Biochemist: A tryptophan on a helix stands out at this site on the target, a DUF6455 domain-containing protein from Salibaculum.

The target sequence is MTKLGDTREHYWLMLGMARARGVDLGQAMKDGRLSAPDYAEMVTACRSCTQPGACRKLLDSHASLATGPGYCVNQDKLSALAE

The starting binder, a nanobody, is QVQLVETGGGLVQAGGSLRLSCAASGSTSSIEEMGWFRQAPGKEREFVATILPVIGSTYYADSVKGRFTISRDNGKNMVYLQMHSLKPEDTAIYYCAALVLGYDSFSDAIKYWGQGTQVTVSS

This is the structural model for those sequences.
Amino acid sequence: MTKLGDTREHYWLMLGMARARGVDLGQAMKDGRLSAPDYAEMVTACRSCTQPGACRKLLDSHASLATGPGYCVNQDKLSALAE
Amino acid sequence: QVQLVETGGGLVQAGGSLRLSCAASGSTSSIEEMGWFRQAPGKEREFVATILPVIGSTYYADSVKGRFTISRDNGKNMVYLQMHSLKPEDTAIYYCAALVLGYDSFSDAIKYWGQGTQVTVSS
């Protein structure tokens, strides 16, 4: 049985991970590099993550990450937005 | 720096309706969540409603579900609280709040508050 994680929790986790990776999601939207549906899809993808506790601890201890953790389902998307 | 200004408070009869507005100005692109809280005399400030930008998910305190609706403007710096079926227990100062990711830590979310708008529901 597969359940998605809480939307608000993962919304904030996704935002925290983007900031740690140096990605400004708001600016990406203004620049047309990220659409509203793509943004929503990133939140849904984050909700499928099985490691929200590890993600939270990592973000609480690191303001910046050169690369995301291997378990982050948004890793490739964030790397593409960071270029 | 974010500034929040609430409008729309006032005196209304029980069973009536009222619509609150909150306008955000300043560094508004940094706002990650906006919502409403309220504080009745002699009580702690309590959560009422919040809405996530972009994805539009809404959340309500149990005491207002089905009676209050939070929404936001497509322009993104206005949130509204539509209140129906008001009860004397809804009497409070209503505050708009905005959350921004903290300075160096994910867990240090910064909250900005408006000055509040009084809602008084008479029987």
């Amino acid at each position: 049985m597969t359940k998605l994680g809480d939307t608000r929790e993962h919304y904030w986790l996704m935002l925290g991970m983007a900031r740690a990776r140096g990605v400004d999601l708001g600016q990406a939207m203004k620049d047309g590099r990220l659409s509203a549906p793509d943004y929503a899809e990133m939140v849904t993808a984050c909700r499928s993550c099985t490691q929200p506790g590890a993600c939270r601890k990592l973000l609480d201890s690191h303001a910046s990450l050169a690369t995301g953790p291997g378990y982050c389902v948004n890793q490739d998307k964030l790397s593409a937005l960071a270029e | 720096q974010v500034q929040l200004v609430e409008t729309g408070g006032g005196l209304v009869q029980a069973g009536g309706s009222l619509r609150l507005s909150c306008a955000a100005s300043g560094s508004t692109s940094s706002i990650e969540e906006m919502g409403w809280f309220r504080q009745a005399p002699g009580k702690e400030r309590e959560f009422v409603a919040t809405i996530l930008p972009v994805i539009g998910s809404t959340y309500y305190a149990d005491s207002v579900k089905g009676r209050f609706t939070i929404s936001r403007d497509n322009g993104k710096n206005m949130v509204y609280l539509q209140m129906h079926s008001l009860k004397p227990e809804d009497t409070a100062i209503y505050y708009c709040a905005a959350l921004v990711l903290g300075y160096d830590s994910f867990s240090d979310a910064i909250k900005y508050w408006g000055q509040g708008t009084q809602v008084t529901v008479s029987s």

Numbering is sequential along each chain, not by an antibody scheme. How do the two meet?

Structural biologist: Every structure and outcome here is computed, not measured. That tryptophan, W12, touches the binder's CDR1 and CDR3 loops. CDR2 covers target Y11 and Y39, while CDR3 reaches target R19 and D60. Each trial makes substitutions in the best binder so far, the baseline.

Biochemist: Is I to V at position 55, with S to L at position 107, deleterious to binding?

Structural biologist: Yes, severely, in the prediction. Binder I55 rests against target Y11, Y39, A40 and V43, and binder S107 hydrogen-bonds to target D60. Valine is shorter and leucine lacks a hydroxyl, so either could be responsible, but the variant has no reliable pose.

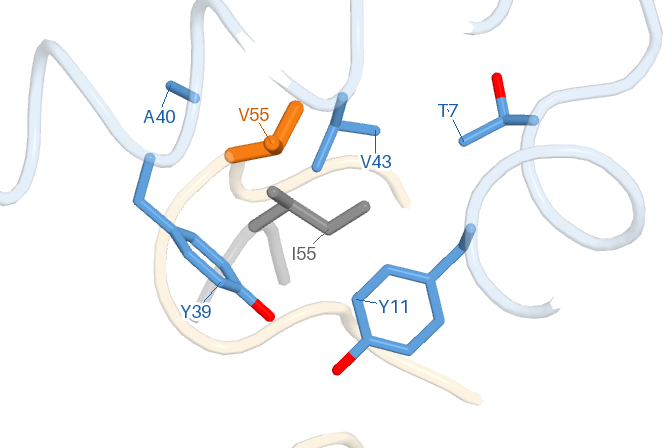
I to V at position 55, old side chain gray and new orange, with target residues including Y11, Y39 and V43 in blue. The close-ups each come from a single predicted structure, whose polar contacts are dashed; the text follows the consensus of the predictions, so the two can differ.

Biochemist: Could L to I at position 99 boost binding?

Structural biologist: No, predicted binding falls sharply. L99, in CDR3, lies against target W12, and with isoleucine the binder cannot be placed with confidence. Both residues are hydrophobic, so shape presumably matters.

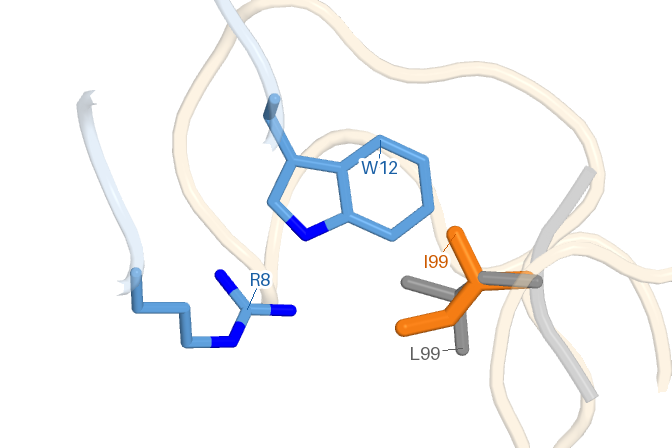
L to I at position 99, with target R8 and W12.

Biochemist: Should F to G at position 106 bind worse than the baseline?

Structural biologist: Yes, it is predicted to be far worse. This CDR3 ring touches target W12, L13, G16, R56, L59 and D60. Glycine removes the side chain and loosens the backbone, which may be why no convincing pose emerges.

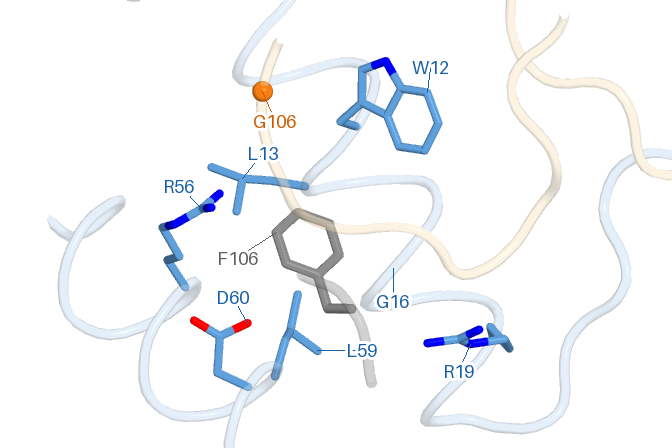
F to G at position 106, overlaid on the earlier pose, with target W12, G16, L59 and D60.

Biochemist: Is V to W at position 54 expected to enhance or reduce affinity?

Structural biologist: It is expected to reduce it. V54, in CDR2, meets target M29, A36 and Y39. Tryptophan keeps M29 and Y39 but loses A36, suggesting that its bulk fits this patch less well.

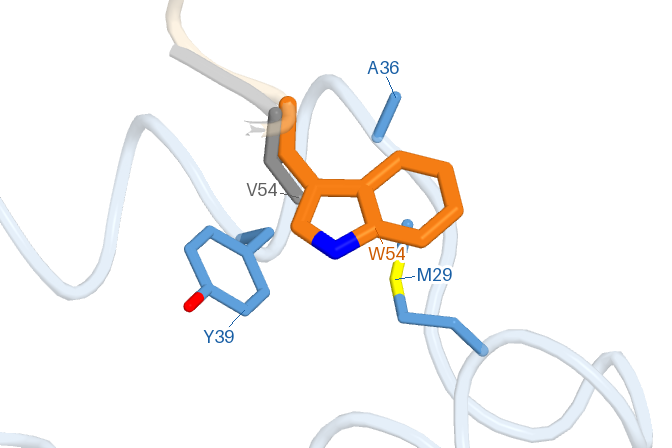
V to W at position 54, with target M29, A36 and Y39.

Biochemist: Is L to F at position 52, with F to Y at position 106, deleterious?

Structural biologist: Yes, as modelled. Binder F52 adds target W12 to leucine's contacts with R8 and Y11, but binder Y106 retains only W12. Backbone hydrogen bonds from binder E32 and S107 to target Y11 and D60 also disappear. Neither substitution can be blamed alone.

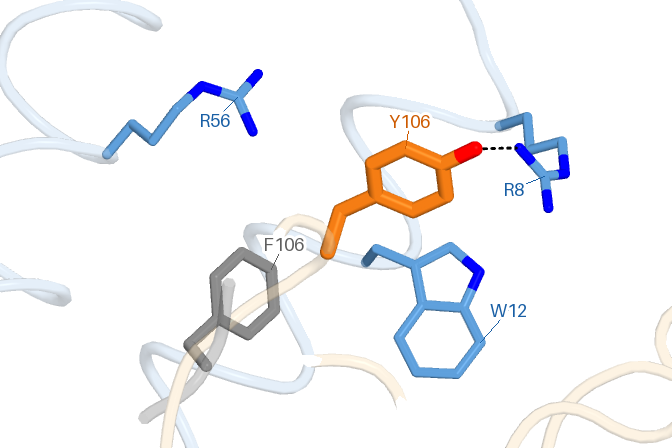
F to Y at position 106, the old binder overlaid on the new pose, with target R8, W12 and R56.

Biochemist: Could L to Y at position 52 strengthen binding?

Structural biologist: No, predicted binding is much weaker, with no dependable pose. Binder L52 sits against target R8 and Y11, where a larger, rigid ring may fit poorly.

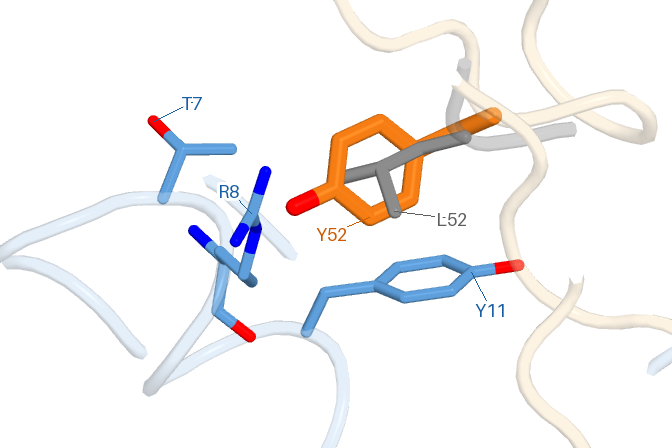
L to Y at position 52, with target T7, R8 and Y11.

Biochemist: Should E to N at position 32, with A to K at position 109, bind worse than the baseline?

Structural biologist: No, it is predicted to bind better, and both are carried forward. Binder N32 keeps glutamate's backbone hydrogen bond to target Y11 and its packing against W12 and L15. Binder K109 leans on W12, which alanine only grazed. Its longer chain may help, as may the altered charge, but the effects are not separated.

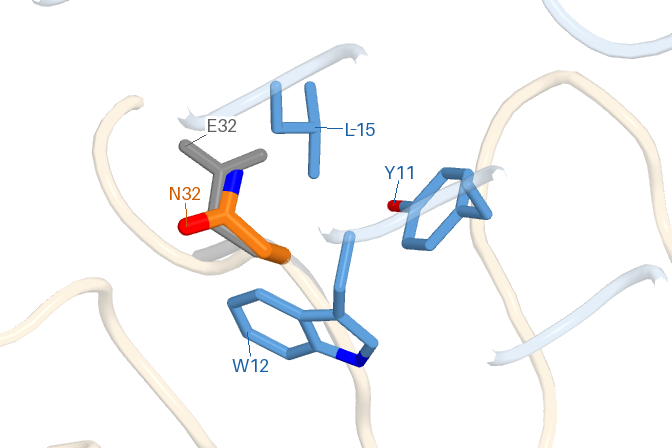
E to N at position 32, with target Y11, W12 and L15.

Biochemist: Is G to S at position 102, with F to N at position 106, expected to enhance or reduce affinity?

Structural biologist: It is expected to enhance it, and the pair joins the baseline. Binder S102 preserves a backbone hydrogen bond to target R19. Binder N106 gives up several of the ring's contacts, including target W12, but sits against G16, A20 and L59 and hydrogen-bonds to R19 and the backbones of L59, H62 and A63. Binder S105 also gains a backbone bond to R19. This polar network plausibly outweighs the lost packing and hydrogen bonds, though the credit belongs to the pair.

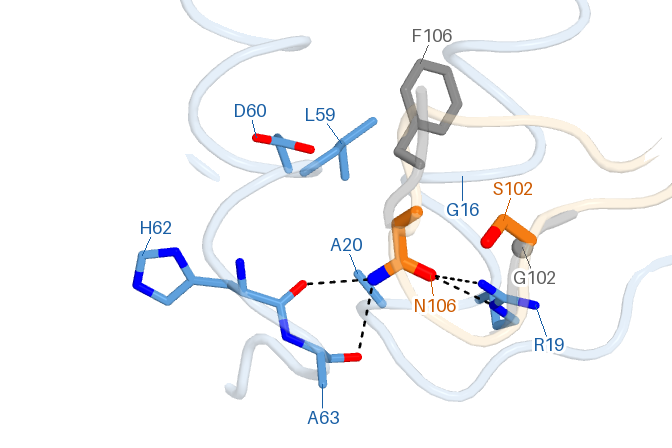
G to S at position 102 and F to N at position 106, with target R19, L59, H62 and A63.

Biochemist: Does L to P at position 52, with N to T at position 106, harm binding?

Structural biologist: Yes, the predicted harm is large, and no trustworthy pose remains. Proline could distort CDR2 beside target R8 and Y11, while threonine may not reach asparagine's hydrogen-bond partners.

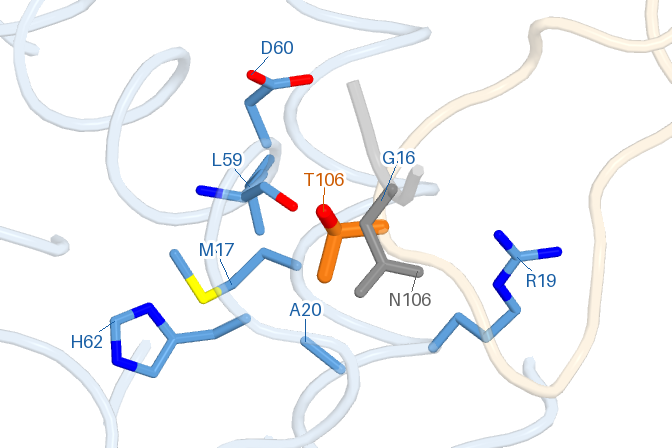
N to T at position 106, overlaid on the earlier pose, with target R19, L59 and H62.

Biochemist: Could N to L at position 32, with E to K at position 33, boost binding?

Structural biologist: No, computed binding drops steeply, leaving the pose uncertain. In CDR1, N32 touches target Y11, W12 and L15, while binder E33 forms a salt bridge with target R8 and a hydrogen bond to W12. Lysine would likely repel R8, though leucine may contribute too.

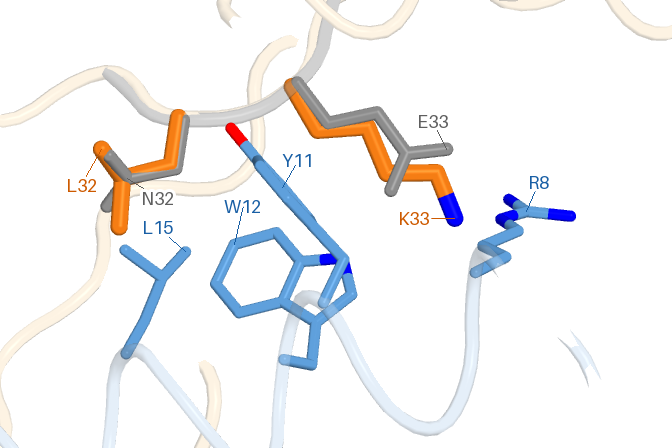
N to L at position 32 and E to K at position 33, overlaid on the earlier pose, with target R8, Y11, W12 and L15.

Biochemist: Should P to V at position 53 bind worse than the baseline?

Structural biologist: No, it is predicted to bind better, so valine stays. Proline only brushes target Y11 in the baseline, whereas valine's backbone hydrogen-bonds to it. Binder Y59 also regains a bond to the backbone of target R8. Removing proline's ring frees an amide and may let CDR2 settle.

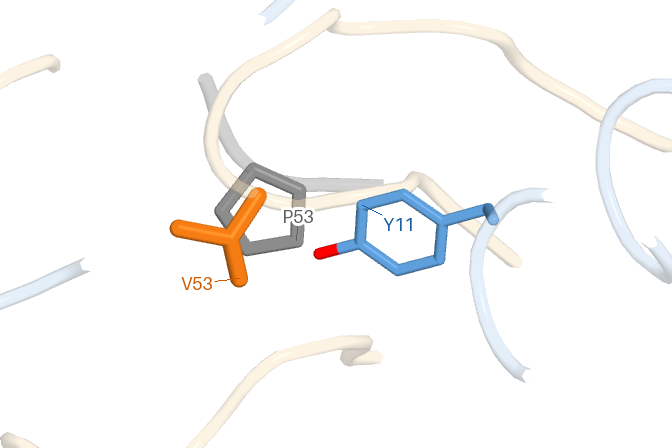
P to V at position 53, with target Y11.

Biochemist: Is Y to S at position 59 expected to raise or lower affinity?

Structural biologist: Neither is expected, and the baseline keeps tyrosine. Serine loses the packing and hydrogen bond with target R8 and finds no lasting partner, so those contacts seem dispensable.

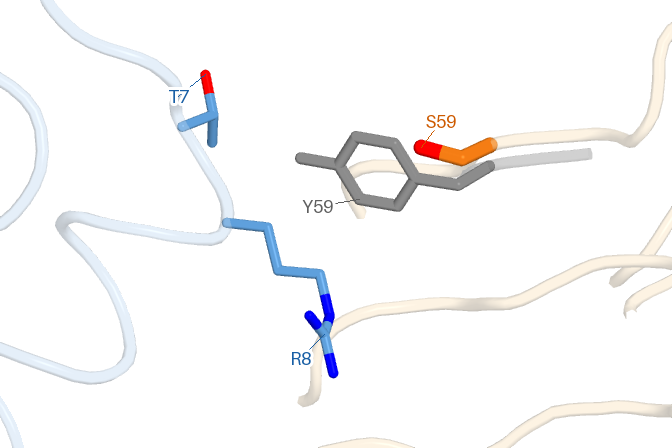
Y to S at position 59, with target T7 and R8.

Biochemist: Is S to P at position 57, with L to A at position 101, deleterious?

Structural biologist: Yes, strongly so in the prediction. Binder position 57 just skims target T7 either way. Binder L101 covers target W12, L15, G16 and R19, whereas alanine scarcely reaches W12 and R19. Binder Y59 and S105 also lose hydrogen bonds. Lost packing is a plausible cause, but proline could share the blame.

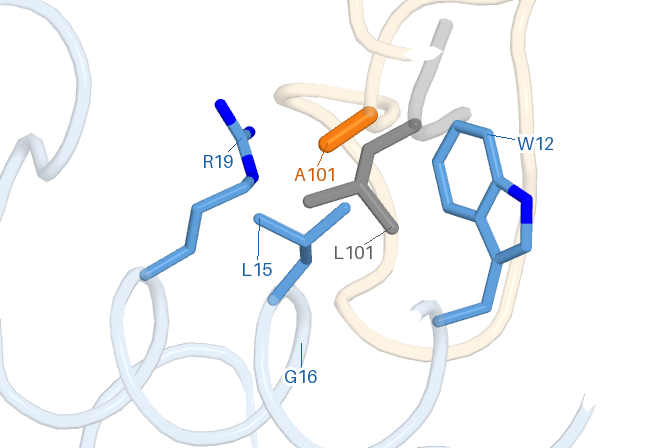
L to A at position 101, with target W12, L15, G16 and R19.

Biochemist: Could L to F at position 99, with N to K at position 106, improve binding?

Structural biologist: No, predicted binding declines. Binder F99 still touches target W12, but binder K106 holds no stable contact. New contacts from binder Y103 and D104 to target R19 and H62 apparently fail to make up for asparagine's network.

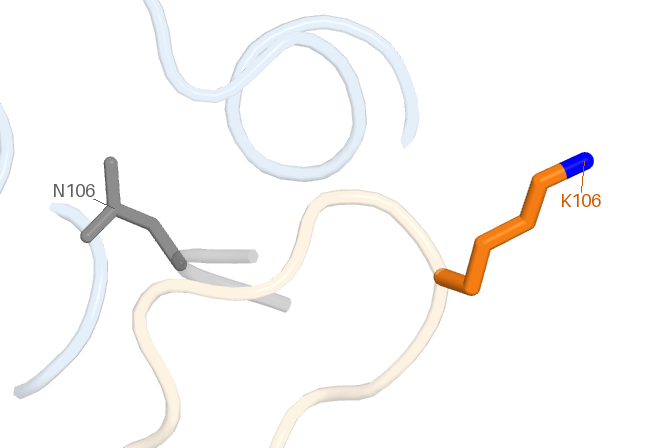
N to K at position 106, the old binder overlaid on the new pose, with no target residue near enough to draw.

Biochemist: Should L to F at position 52, with L to K at position 101, bind worse than the baseline?

Structural biologist: Yes, far worse by prediction, with no credible pose. Phenylalanine adds bulk beside target R8 and Y11, and lysine brings charge to the hydrophobic patch at target W12 and L15. Either might disrupt the fit.

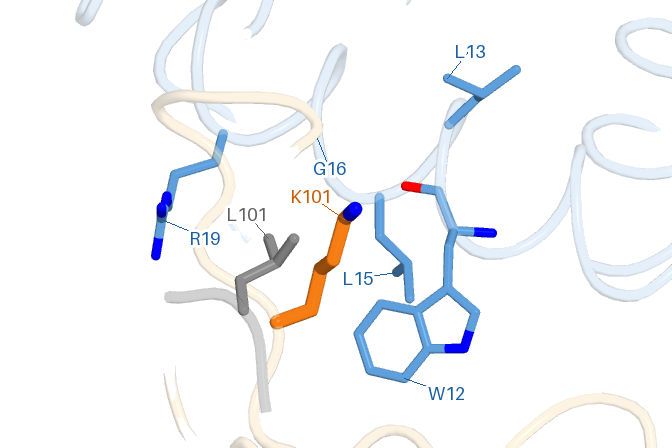
L to K at position 101, overlaid on the earlier pose, with target W12, L15 and R19.

Biochemist: Is L to F at position 52, with S to E at position 107, expected to enhance or reduce affinity?

Structural biologist: It is expected to reduce it greatly. Binder F52 still meets target R8 and Y11, but binder E107 trades serine's contacts with target L59 and D60 for a backbone bond to R19. The pose shifts, and binder E33 and L101 lose some packing. Repulsion between glutamate and D60 may contribute.

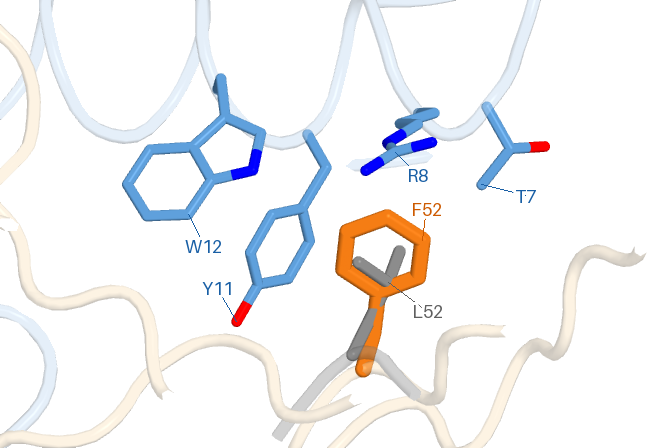
L to F at position 52, with target R8, Y11 and W12.

Biochemist: Is L to F at position 52, with L to I at position 99, deleterious?

Structural biologist: Yes, the predicted loss is large. Binder F52 exchanges target R8 for W12, and binder I99 stays against W12. Binder N32 and V53 lose their backbone bonds to target Y11, suggesting that the new shapes disturb neighboring residues.

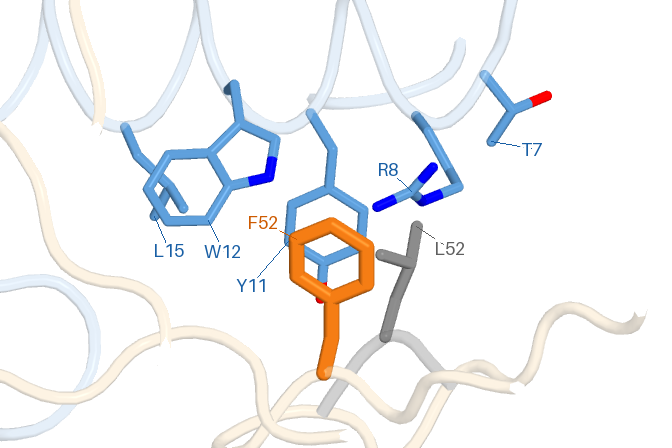
L to F at position 52, with target R8, Y11, W12 and L15.

Biochemist: Which design is best overall?

Structural biologist: The one carrying N32, V53, S102, N106 and K109. It is predicted to bind far better than the start, with a confidently modelled interface.

Its sequence is QVQLVETGGGLVQAGGSLRLSCAASGSTSSINEMGWFRQAPGKEREFVATILVVIGSTYYADSVKGRFTISRDNGKNMVYLQMHSLKPEDTAIYYCAALVLSYDSNSDKIKYWGQGTQVTVSS

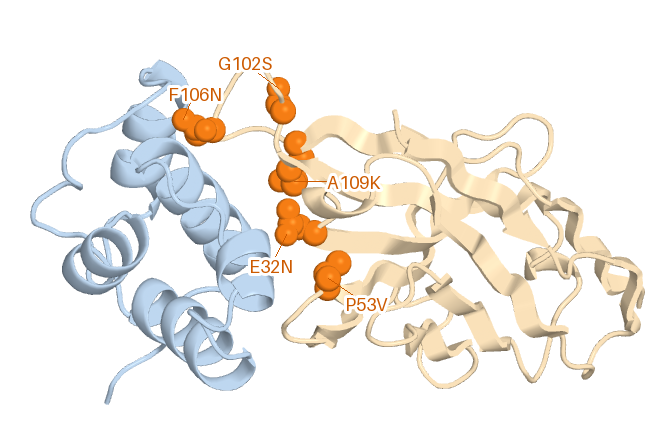
The final complex, target pale blue and binder pale orange, with side chains that differ from the start as orange spheres.

Biochemist: What does this target want from a binder?

Structural biologist: The predictions favor closely fitted aliphatic side chains: binder L99 and L101 on target W12, binder L52 by target R8 and Y11, and binder V54 and I55 around target Y39. They favor polar contacts alongside, with acidic binder E33 facing target R8, the backbones of binder N32 and V53 bonding to target Y11, and small polar binder N106 and S107 near target R19 and D60. Support for positions 32, 33, 55, 101 and 107, and for asparagine at 106, comes only from paired substitutions.

They disfavor aromatic rings at 52 and 54, proline at 53, isoleucine at 99 and glycine at 106. Less certainly, they argue against shrinking or charging position 101, placing lysine at 33 or 106, and bringing an acid to position 107.